The target, an EF-hand domain-containing protein from Micromonas: MGCLISKETPTNAPAGRGPSALDVAQLKSYRDLFNRLDKNKDGKLTARELQEGALRELEFEATAKECKVLVDEVTSTGEVEFSEFLTVMCTGVGPAEEVLLRRFNSVRNKLKYHSADLVAVAG

The starting design, a 67-residue minibinder: SIKRRLRMLEMRFLKLFFEARLIKIIAKTKGIKAKKMIRELREDMREIMKMIREAEKELEEEEEEEQ

A model of the two together, with the target as the first chain:
Amino acid sequence: MGCLISKETPTNAPAGRGPSALDVAQLKSYRDLFNRLDKNKDGKLTARELQEGALRELEFEATAKECKVLVDEVTSTGEVEFSEFLTVMCTGVGPAEEVLLRRFNSVRNKLKYHSADLVAVAG
Amino acid sequence: SIKRRLRMLEMRFLKLFFEARLIKIIAKTKGIKAKKMIRELREDMREIMKMIREAEKELEEEEEEEQ
Repeated sequence: MGCLISKETPTNAPAGRGPSALDVAQLKSYRDLFNRLDKNKDGKLTARELQEGALRELEFEATAKECKVLVDEVTSTGEVEFSEFLTVMCTGVGPAEEVLLRRFNSVRNKLKYHSADLVAVAG
Repeated sequence: SIKRRLRMLEMRFLKLFFEARLIKIIAKTKGIKAKKMIRELREDMREIMKMIREAEKELEEEEEEEQ
């Protein structure tokens, strides 16, 4: 009894574009940052938590108004969940930043290949 | 070590993306802060490129030494 629904194509790379295009290591980094910003650990960030966390974790000053505008662009509730946080972080990426990110990902991929190559040789 | 370099780069990319996003918001209000943040963004991008080149060099040296 085979799968009757095959419109989704698992044979292709699962990565997309935008926030869902991040590799696993980048997602982990964003998750770790989000968790550190979320002081009360309720899985959501207010504009205040974003402001205070950006200064604490990234040494970057933003005003309360700026953080509120950021939050209001991705949610109507005033609180940002992780998926919306990814949208905030990834939406401002321009061509120059993308070039840097692609070169960084190339370095990561070489490291992953190197680790896999060592395992294959040992095995 | 290369793993430490990659972790530092990830944090710098997170900061860079946050800076870029805020510049778009601040550009609507214009002013001295927007110019300062654009300058800081450019400086951070240069530092990131430098760190990437160092990581690439370290990886290449490790590959050559393993032969």

The site was a largely nonpolar surface bordered by charges. The binder's first helix ran from target F104 past M89 to F60 and L70, while its second lay along target L100, R103 and V107.

All structures and binding changes here were predicted computationally, and none was measured in the lab. Each round mutated the baseline, the best binder so far, and mutations were carried forward only when they improved on it.

## Round 1: M45S and I48T

With M45S and I48T installed, the design was predicted to be a far inferior binder. Both second-helix residues had rested against target L100, and binder M45 also reached target A96. The variant could not be placed reliably, perhaps because short polar side chains left that patch uncovered.

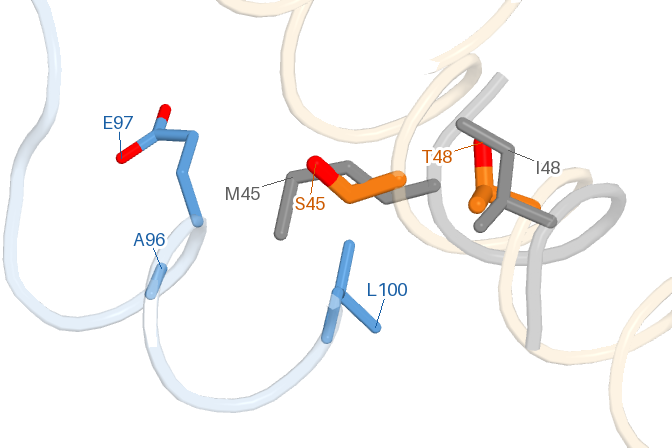
M45S and I48T near target A96, E97 and L100, with old side chains gray, new ones orange and target residues blue. Only one of the repeated predictions is pictured each time, with dashes for its possible hydrogen bonds; the text goes by what most predictions agree on, which may be fewer bonds.

## Round 2: F17W and M45L

As a result of F17W and M45L, predicted affinity fell sharply. Binder F17 had sat among target Y30, M89, V93 and L101, where tryptophan may have been too bulky. Leucine may also have lacked methionine's reach toward target A96 and L100. No dependable complex emerged to distinguish these possibilities.

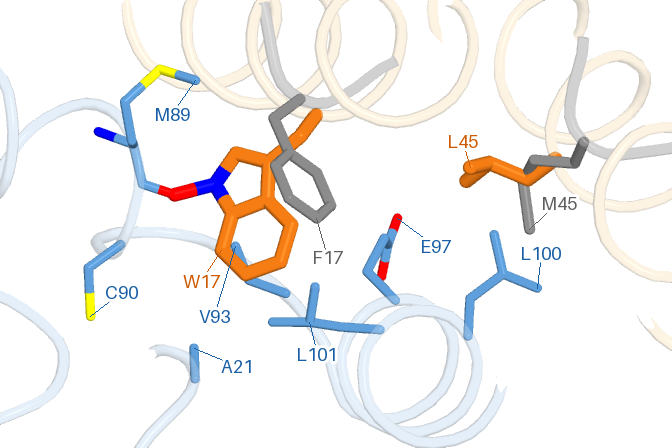
F17W and M45L near target M89, V93, L100 and L101.

## Round 3: E19R, R21Q, L59W and E66N

The sequence containing E19R, R21Q, L59W and E66N was predicted to bind far more loosely, with no settled position. Binder R21 had formed a salt bridge with target E73, which neutral glutamine could not reproduce. That was only one possible cause, since binder E19 had also touched target F60, and binder L59 had met target V107 and K110.

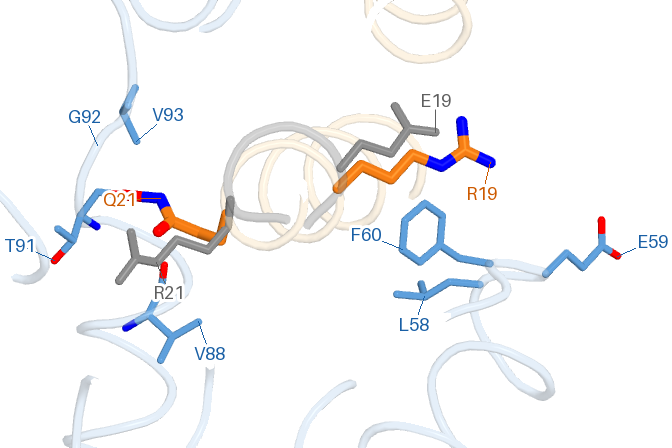
R21Q and E19R near target F60, V88 and T91.

## Round 4: I2L, K24R, I25F and I52E

Judged against the baseline, the I2L, K24R, I25F and I52E variant had a far looser computed hold, and its placement was uncertain. Binder I52 had leaned on target R103 and F104, so glutamate probably brought charge onto a partly nonpolar surface. Phenylalanine at binder position 25 may also have crowded target V69 and L70.

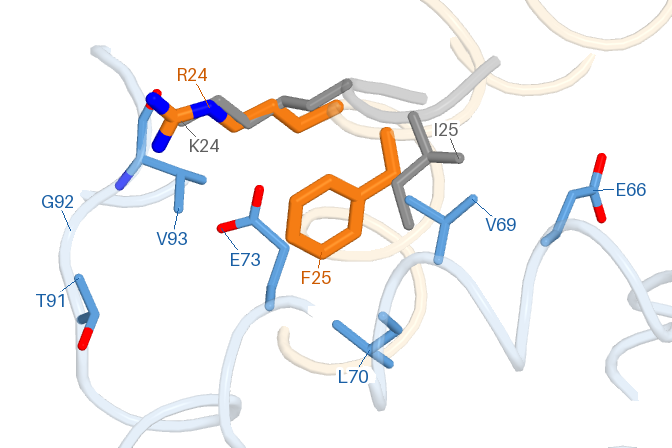
I25F and K24R near target V69, L70, E73 and T91.

## Round 5: F17A and K33R

With F17A and K33R installed, the design was predicted to be a far superior binder and became the baseline. Alanine gave up the ring's packing and only grazed target M89, G92 and V93. Binder R33 kept lysine's salt bridge to target E66, lay against target T63 and E66, and added a hydrogen bond to the backbone of target E61.

Arginine's broad guanidinium group can engage several partners at once, while alanine may have let the first helix settle better, as binder L22 now reached target E66. Neither mutation was tested alone.

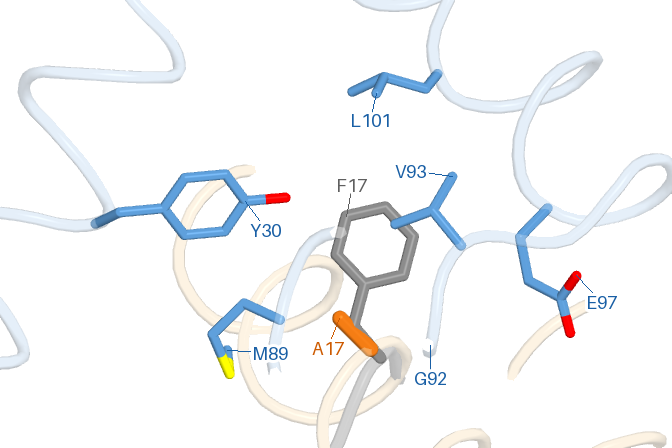
F17A near target Y30, M89, G92 and V93.

## Round 6: F18R and I52G

As a result of F18R and I52G, modelled affinity dropped steeply, and no trustworthy complex was found. Binder F18 had filled a pocket lined by target L50, A54, L58, F60, L70 and M89, where burying a charge would probably be costly. Glycine, which also tends to destabilize helices, removed the side chain covering target L100, R103 and F104.

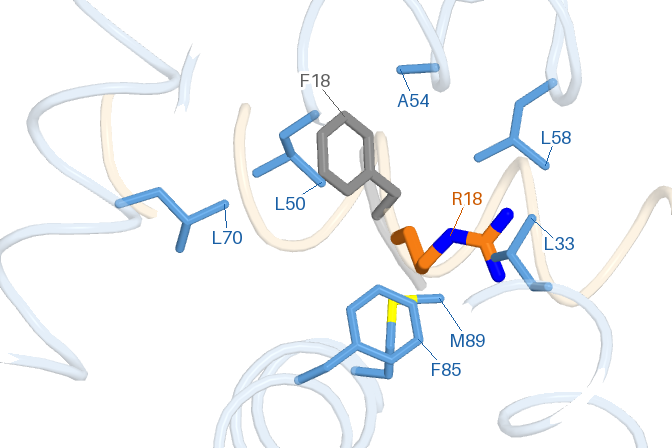
F18R laid onto the earlier design's pose, near target L50, L58, L70 and M89.

## Round 7: F18I and M49Y

The sequence containing F18I and M49Y was predicted to bind about as tightly as the baseline and was not kept. Within the pocket, binder I18 reached only target F60 and M89. Binder Y49 met target L100 as methionine had, and binder R21 gained a hydrogen bond to target T91. The pocket apparently tolerated a smaller hydrophobic residue, although other changes may have compensated.

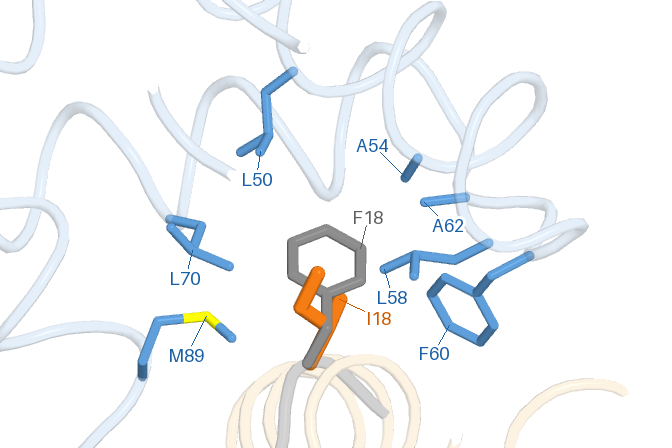
F18I near target L58, F60, L70 and M89.

## Round 8: L14E and F18K

Judged against the baseline, the L14E and F18K variant's predicted hold was far looser, with no reliable bound arrangement. Binder L14 had nestled against target S29, Y30, L33 and M89, beside the pocket holding binder F18. Both new charges would probably have had to shed water to enter this greasy region.

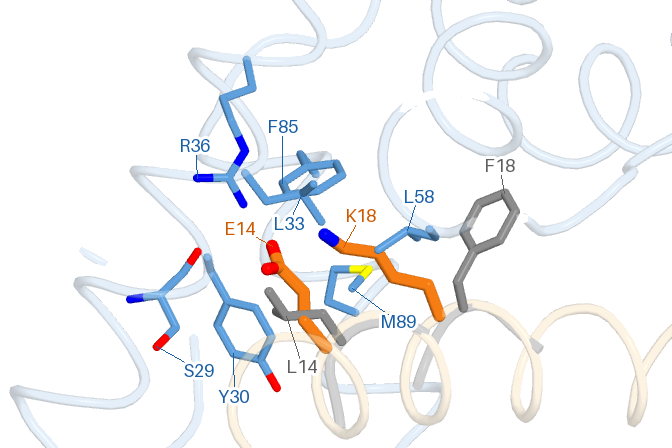
F18K and L14E laid onto the earlier design's pose, near target Y30, L33, L58 and M89.

## Round 9: L9Y, L14F, F18Q and A20I

With L9Y, L14F, F18Q and A20I installed, the binder was predicted to be far inferior and could not be positioned with confidence. Glutamine was probably too polar for the pocket. The other mutations added bulk where binder L9 had met target F104, L14 had met target Y30, and A20 had met target G92, so crowding was also plausible.

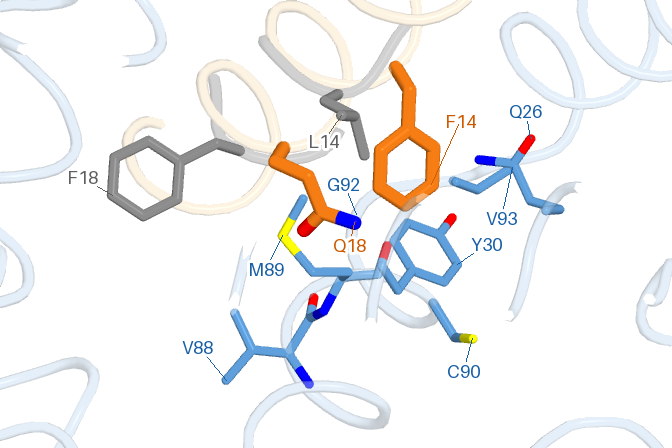
F18Q and L14F laid onto the earlier design's pose, near target Y30, V88 and M89.

## Round 10: M11K, E19S, I25V and E66S

As a result of M11K, E19S, I25V and E66S, predicted affinity increased, and all four entered the baseline. Binder M11 had only brushed the target, whereas K11 lay along target L58 and formed a salt bridge with target E59. Binder S19 still touched target F60, V25 still met target V69 and L70, and binder S66 made no lasting contact.

Adding lysine and removing the glutamate at position 19 plausibly suited the acidic loop around target E59, although no mutation was isolated.

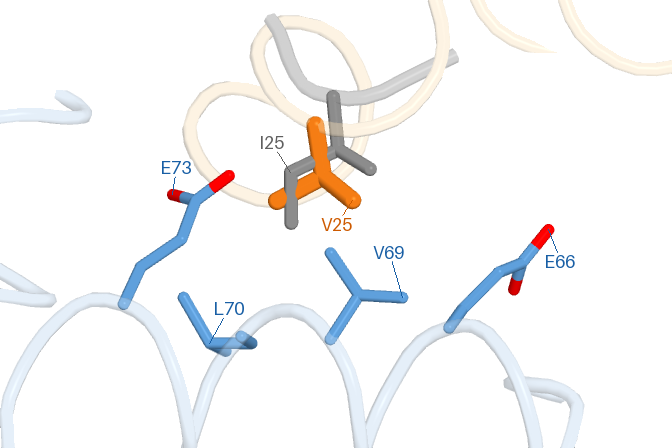
I25V near target E66, V69, L70 and E73.

## Round 11: S19L, R33G, L41V and M45V

The sequence containing S19L, R33G, L41V and M45V was predicted to bind more loosely. Glycine lost arginine's links to target E61, T63 and E66. Binder V45 only skimmed target L100, V41 lost a faint contact with target E97, and L19 stayed on target F60. The bridge from binder R21 to target E73 also disappeared, so several losses probably added up.

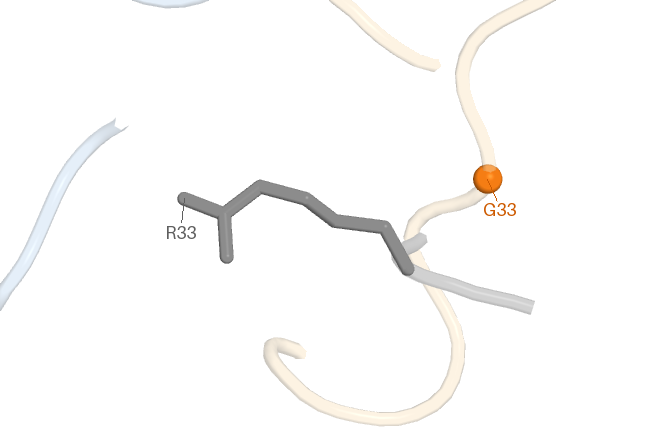
R33G with the old binder laid onto the new pose and no target residue close enough to be drawn.

## Round 12: E10P, K15E, M37W and E56V

Judged against the baseline, the E10P, K15E, M37W and E56V variant had a much looser modelled hold and no credible placement. Binder E10 had hydrogen-bonded to target S29, and proline probably distorted its helix. K15E put negative charge near the target's acidic loop, M37W added bulk beside target F60, and E56V removed a salt bridge partner for target R103. Any of these could have contributed.

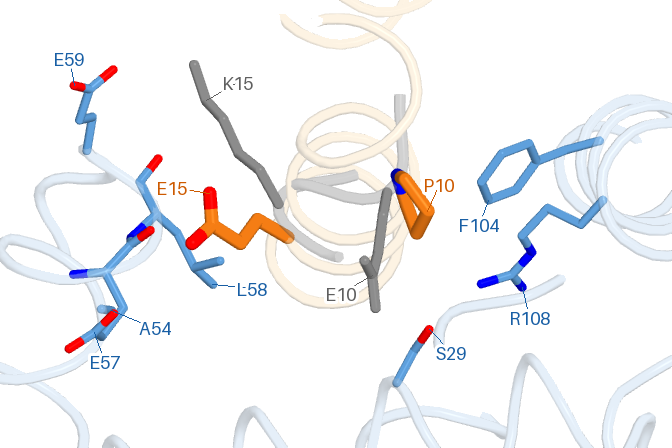
E10P and K15E laid onto the earlier design's pose, near target S29, L58, E59 and F104.

## Round 13: K3E and S19K

With K3E and S19K installed, the design was predicted to be a roughly equivalent binder, so the baseline stood. Binder position 3 stayed at the fringe near target L111, which may explain why reversing its charge seemed to matter little. Binder K19 touched target F60 as serine had, without forming a salt bridge.

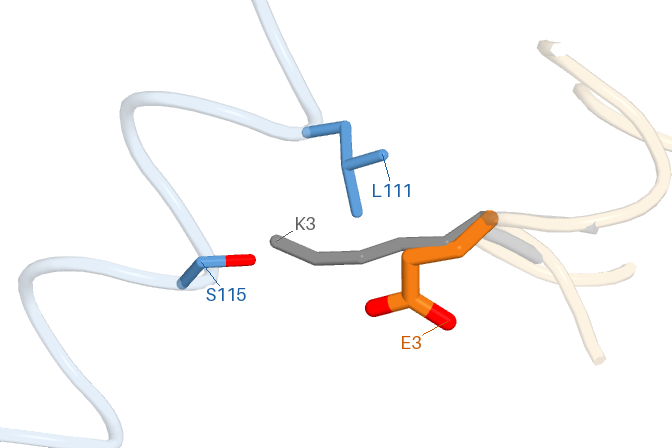
K3E near target L111 and S115.

## Round 14: L14M and A20V

As a result of L14M and A20V, computed affinity decreased greatly. Methionine retained leucine's contacts with target S29, Y30 and L33, while valine kept target G92 and added E97. Elsewhere, binder R21 lost its hydrogen bond to target T91, and binder I48 left target L100. Valine may have nudged the helices out of place, but these modest shifts did not explain so large a drop.

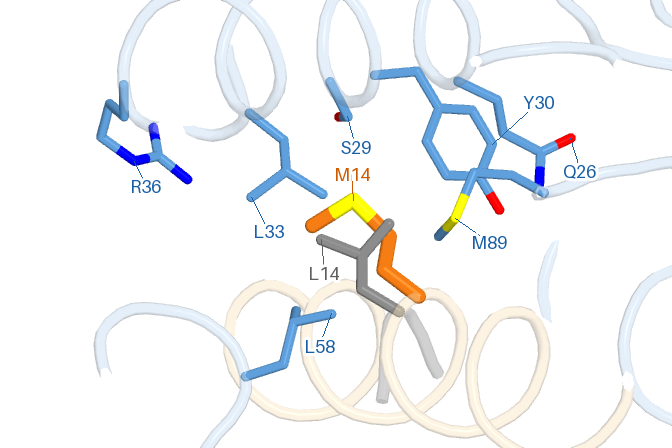
L14M near target S29, Y30, L33 and M89.

## Round 15: R33Y and M45L

The sequence containing R33Y and M45L was predicted to bind much more loosely. Tyrosine made no stable contact, forfeiting the salt bridge to target E66 and the hydrogen bond to target E61. Leucine only grazed target L100, where methionine had fitted closely. As in round 11, positions 33 and 45 lost contacts together, so their effects could not be separated.

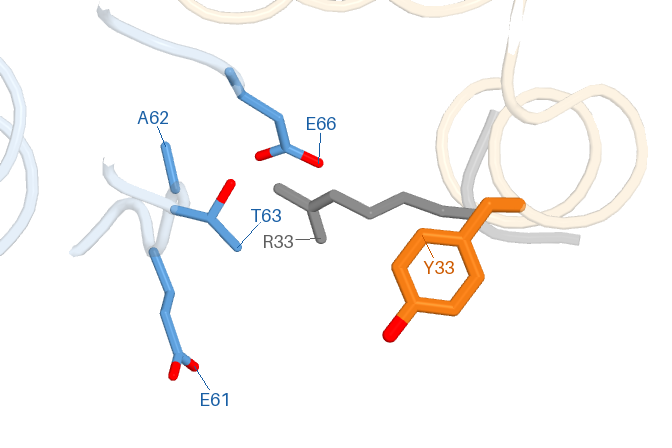
R33Y near target E61, A62, T63 and E66.

## Round 16: K3Q, R21K, K24I and I52A

Judged against the baseline, the K3Q, R21K, K24I and I52A variant's predicted hold was far looser, and its position was unresolved. Binder R21 had bridged to target E73, and both it and binder K24 had hydrogen-bonded to target T91. Lysine and isoleucine probably could not sustain that network, while alanine offered little to cover target L100 and F104.

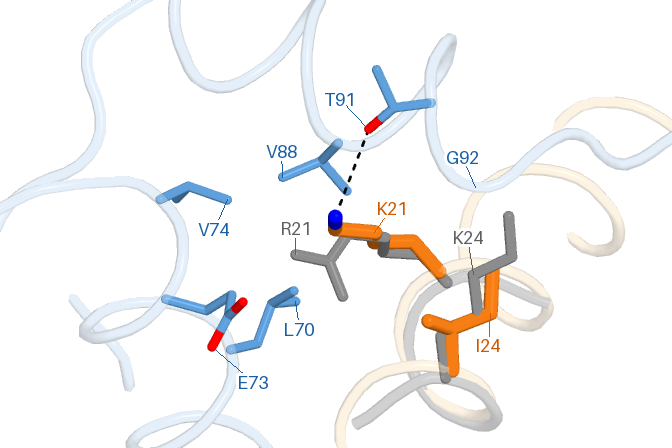
R21K and K24I near target L70, E73, V88 and T91.

## Round 17: S19K and M45R

With S19K and M45R installed, the design was predicted to be a superior binder and became the baseline. Binder R45 preserved methionine's contacts with target A96 and L100 and added a salt bridge to target E97. Its long aliphatic stem could cover the patch while its tip reached the neighboring charge.

Binder K19 simply stayed on target F60. Because S19K had brought no gain alongside K3E, M45R was the likelier contributor.

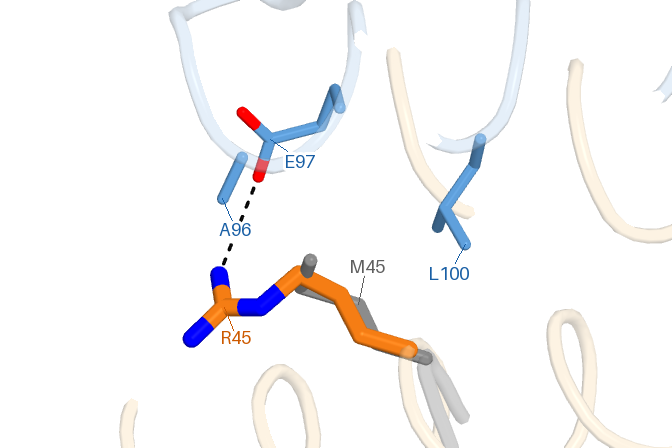
M45R near target A96, E97 and L100.

## Round 18: L22M and I52D

As a result of L22M and I52D, predicted affinity fell steeply. Binder M22 kept leucine's contacts with target F60, E66 and L70. Binder D52 gained a salt bridge to target R103 but lost target L100 and F104. The new charge pair probably could not repay the lost hydrophobic packing, consistent with the earlier replacements of I52.

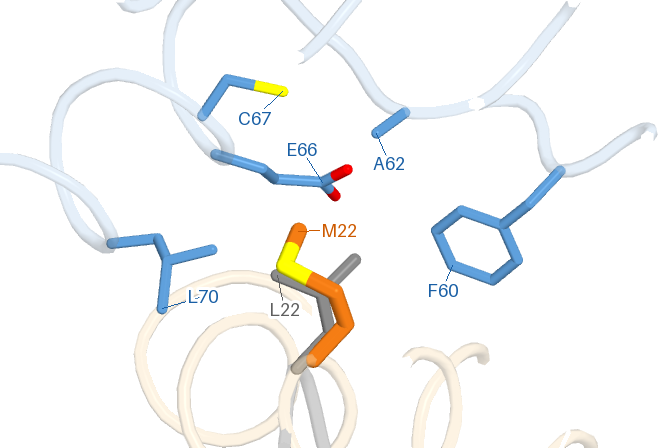
L22M near target F60, E66 and L70.

## The final design

The best design came from round 17: SIKRRLRMLEKRFLKLAFKARLIKVIAKTKGIRAKKMIRELREDRREIMKMIREAEKELEEEEEESQ

It carried M11K, F17A, E19K, I25V, K33R, M45R and E66S relative to the start and was predicted to bind far more tightly, through a confidently modelled interface.

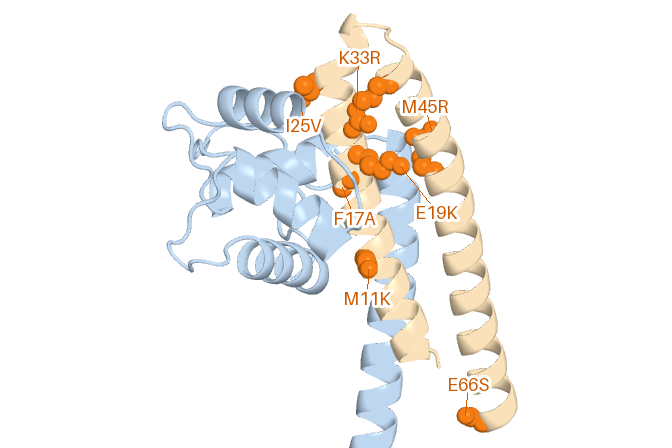
The whole final complex, with the target pale blue, the binder pale orange and side chains that differ from the start as orange spheres.

The predictions favored a hydrophobic center: phenylalanine, or possibly isoleucine, at binder position 18 against target F60 and M89, leucine at 14 against target Y30 and L33, and isoleucine at 52 over target L100 and F104. They also favored small alanines at binder positions 17 and 20, facing the loop region around target G92 and V93.

Around that center, they favored long, positively charged side chains that both packed and paired with acids: binder K11 with target E59, R21 with target E73, R33 with target E66, and R45 with target E97. Binder positions 3 and 19 appeared more tolerant.

Because mutations always came in groups, these preferences remained inferences. The predictions disfavored designs with polar or charged residues at binder positions 14, 18 or 52, extra bulk at 17 or 20, shortened side chains at 45 or 52, or the loss of arginine at 21 or 33.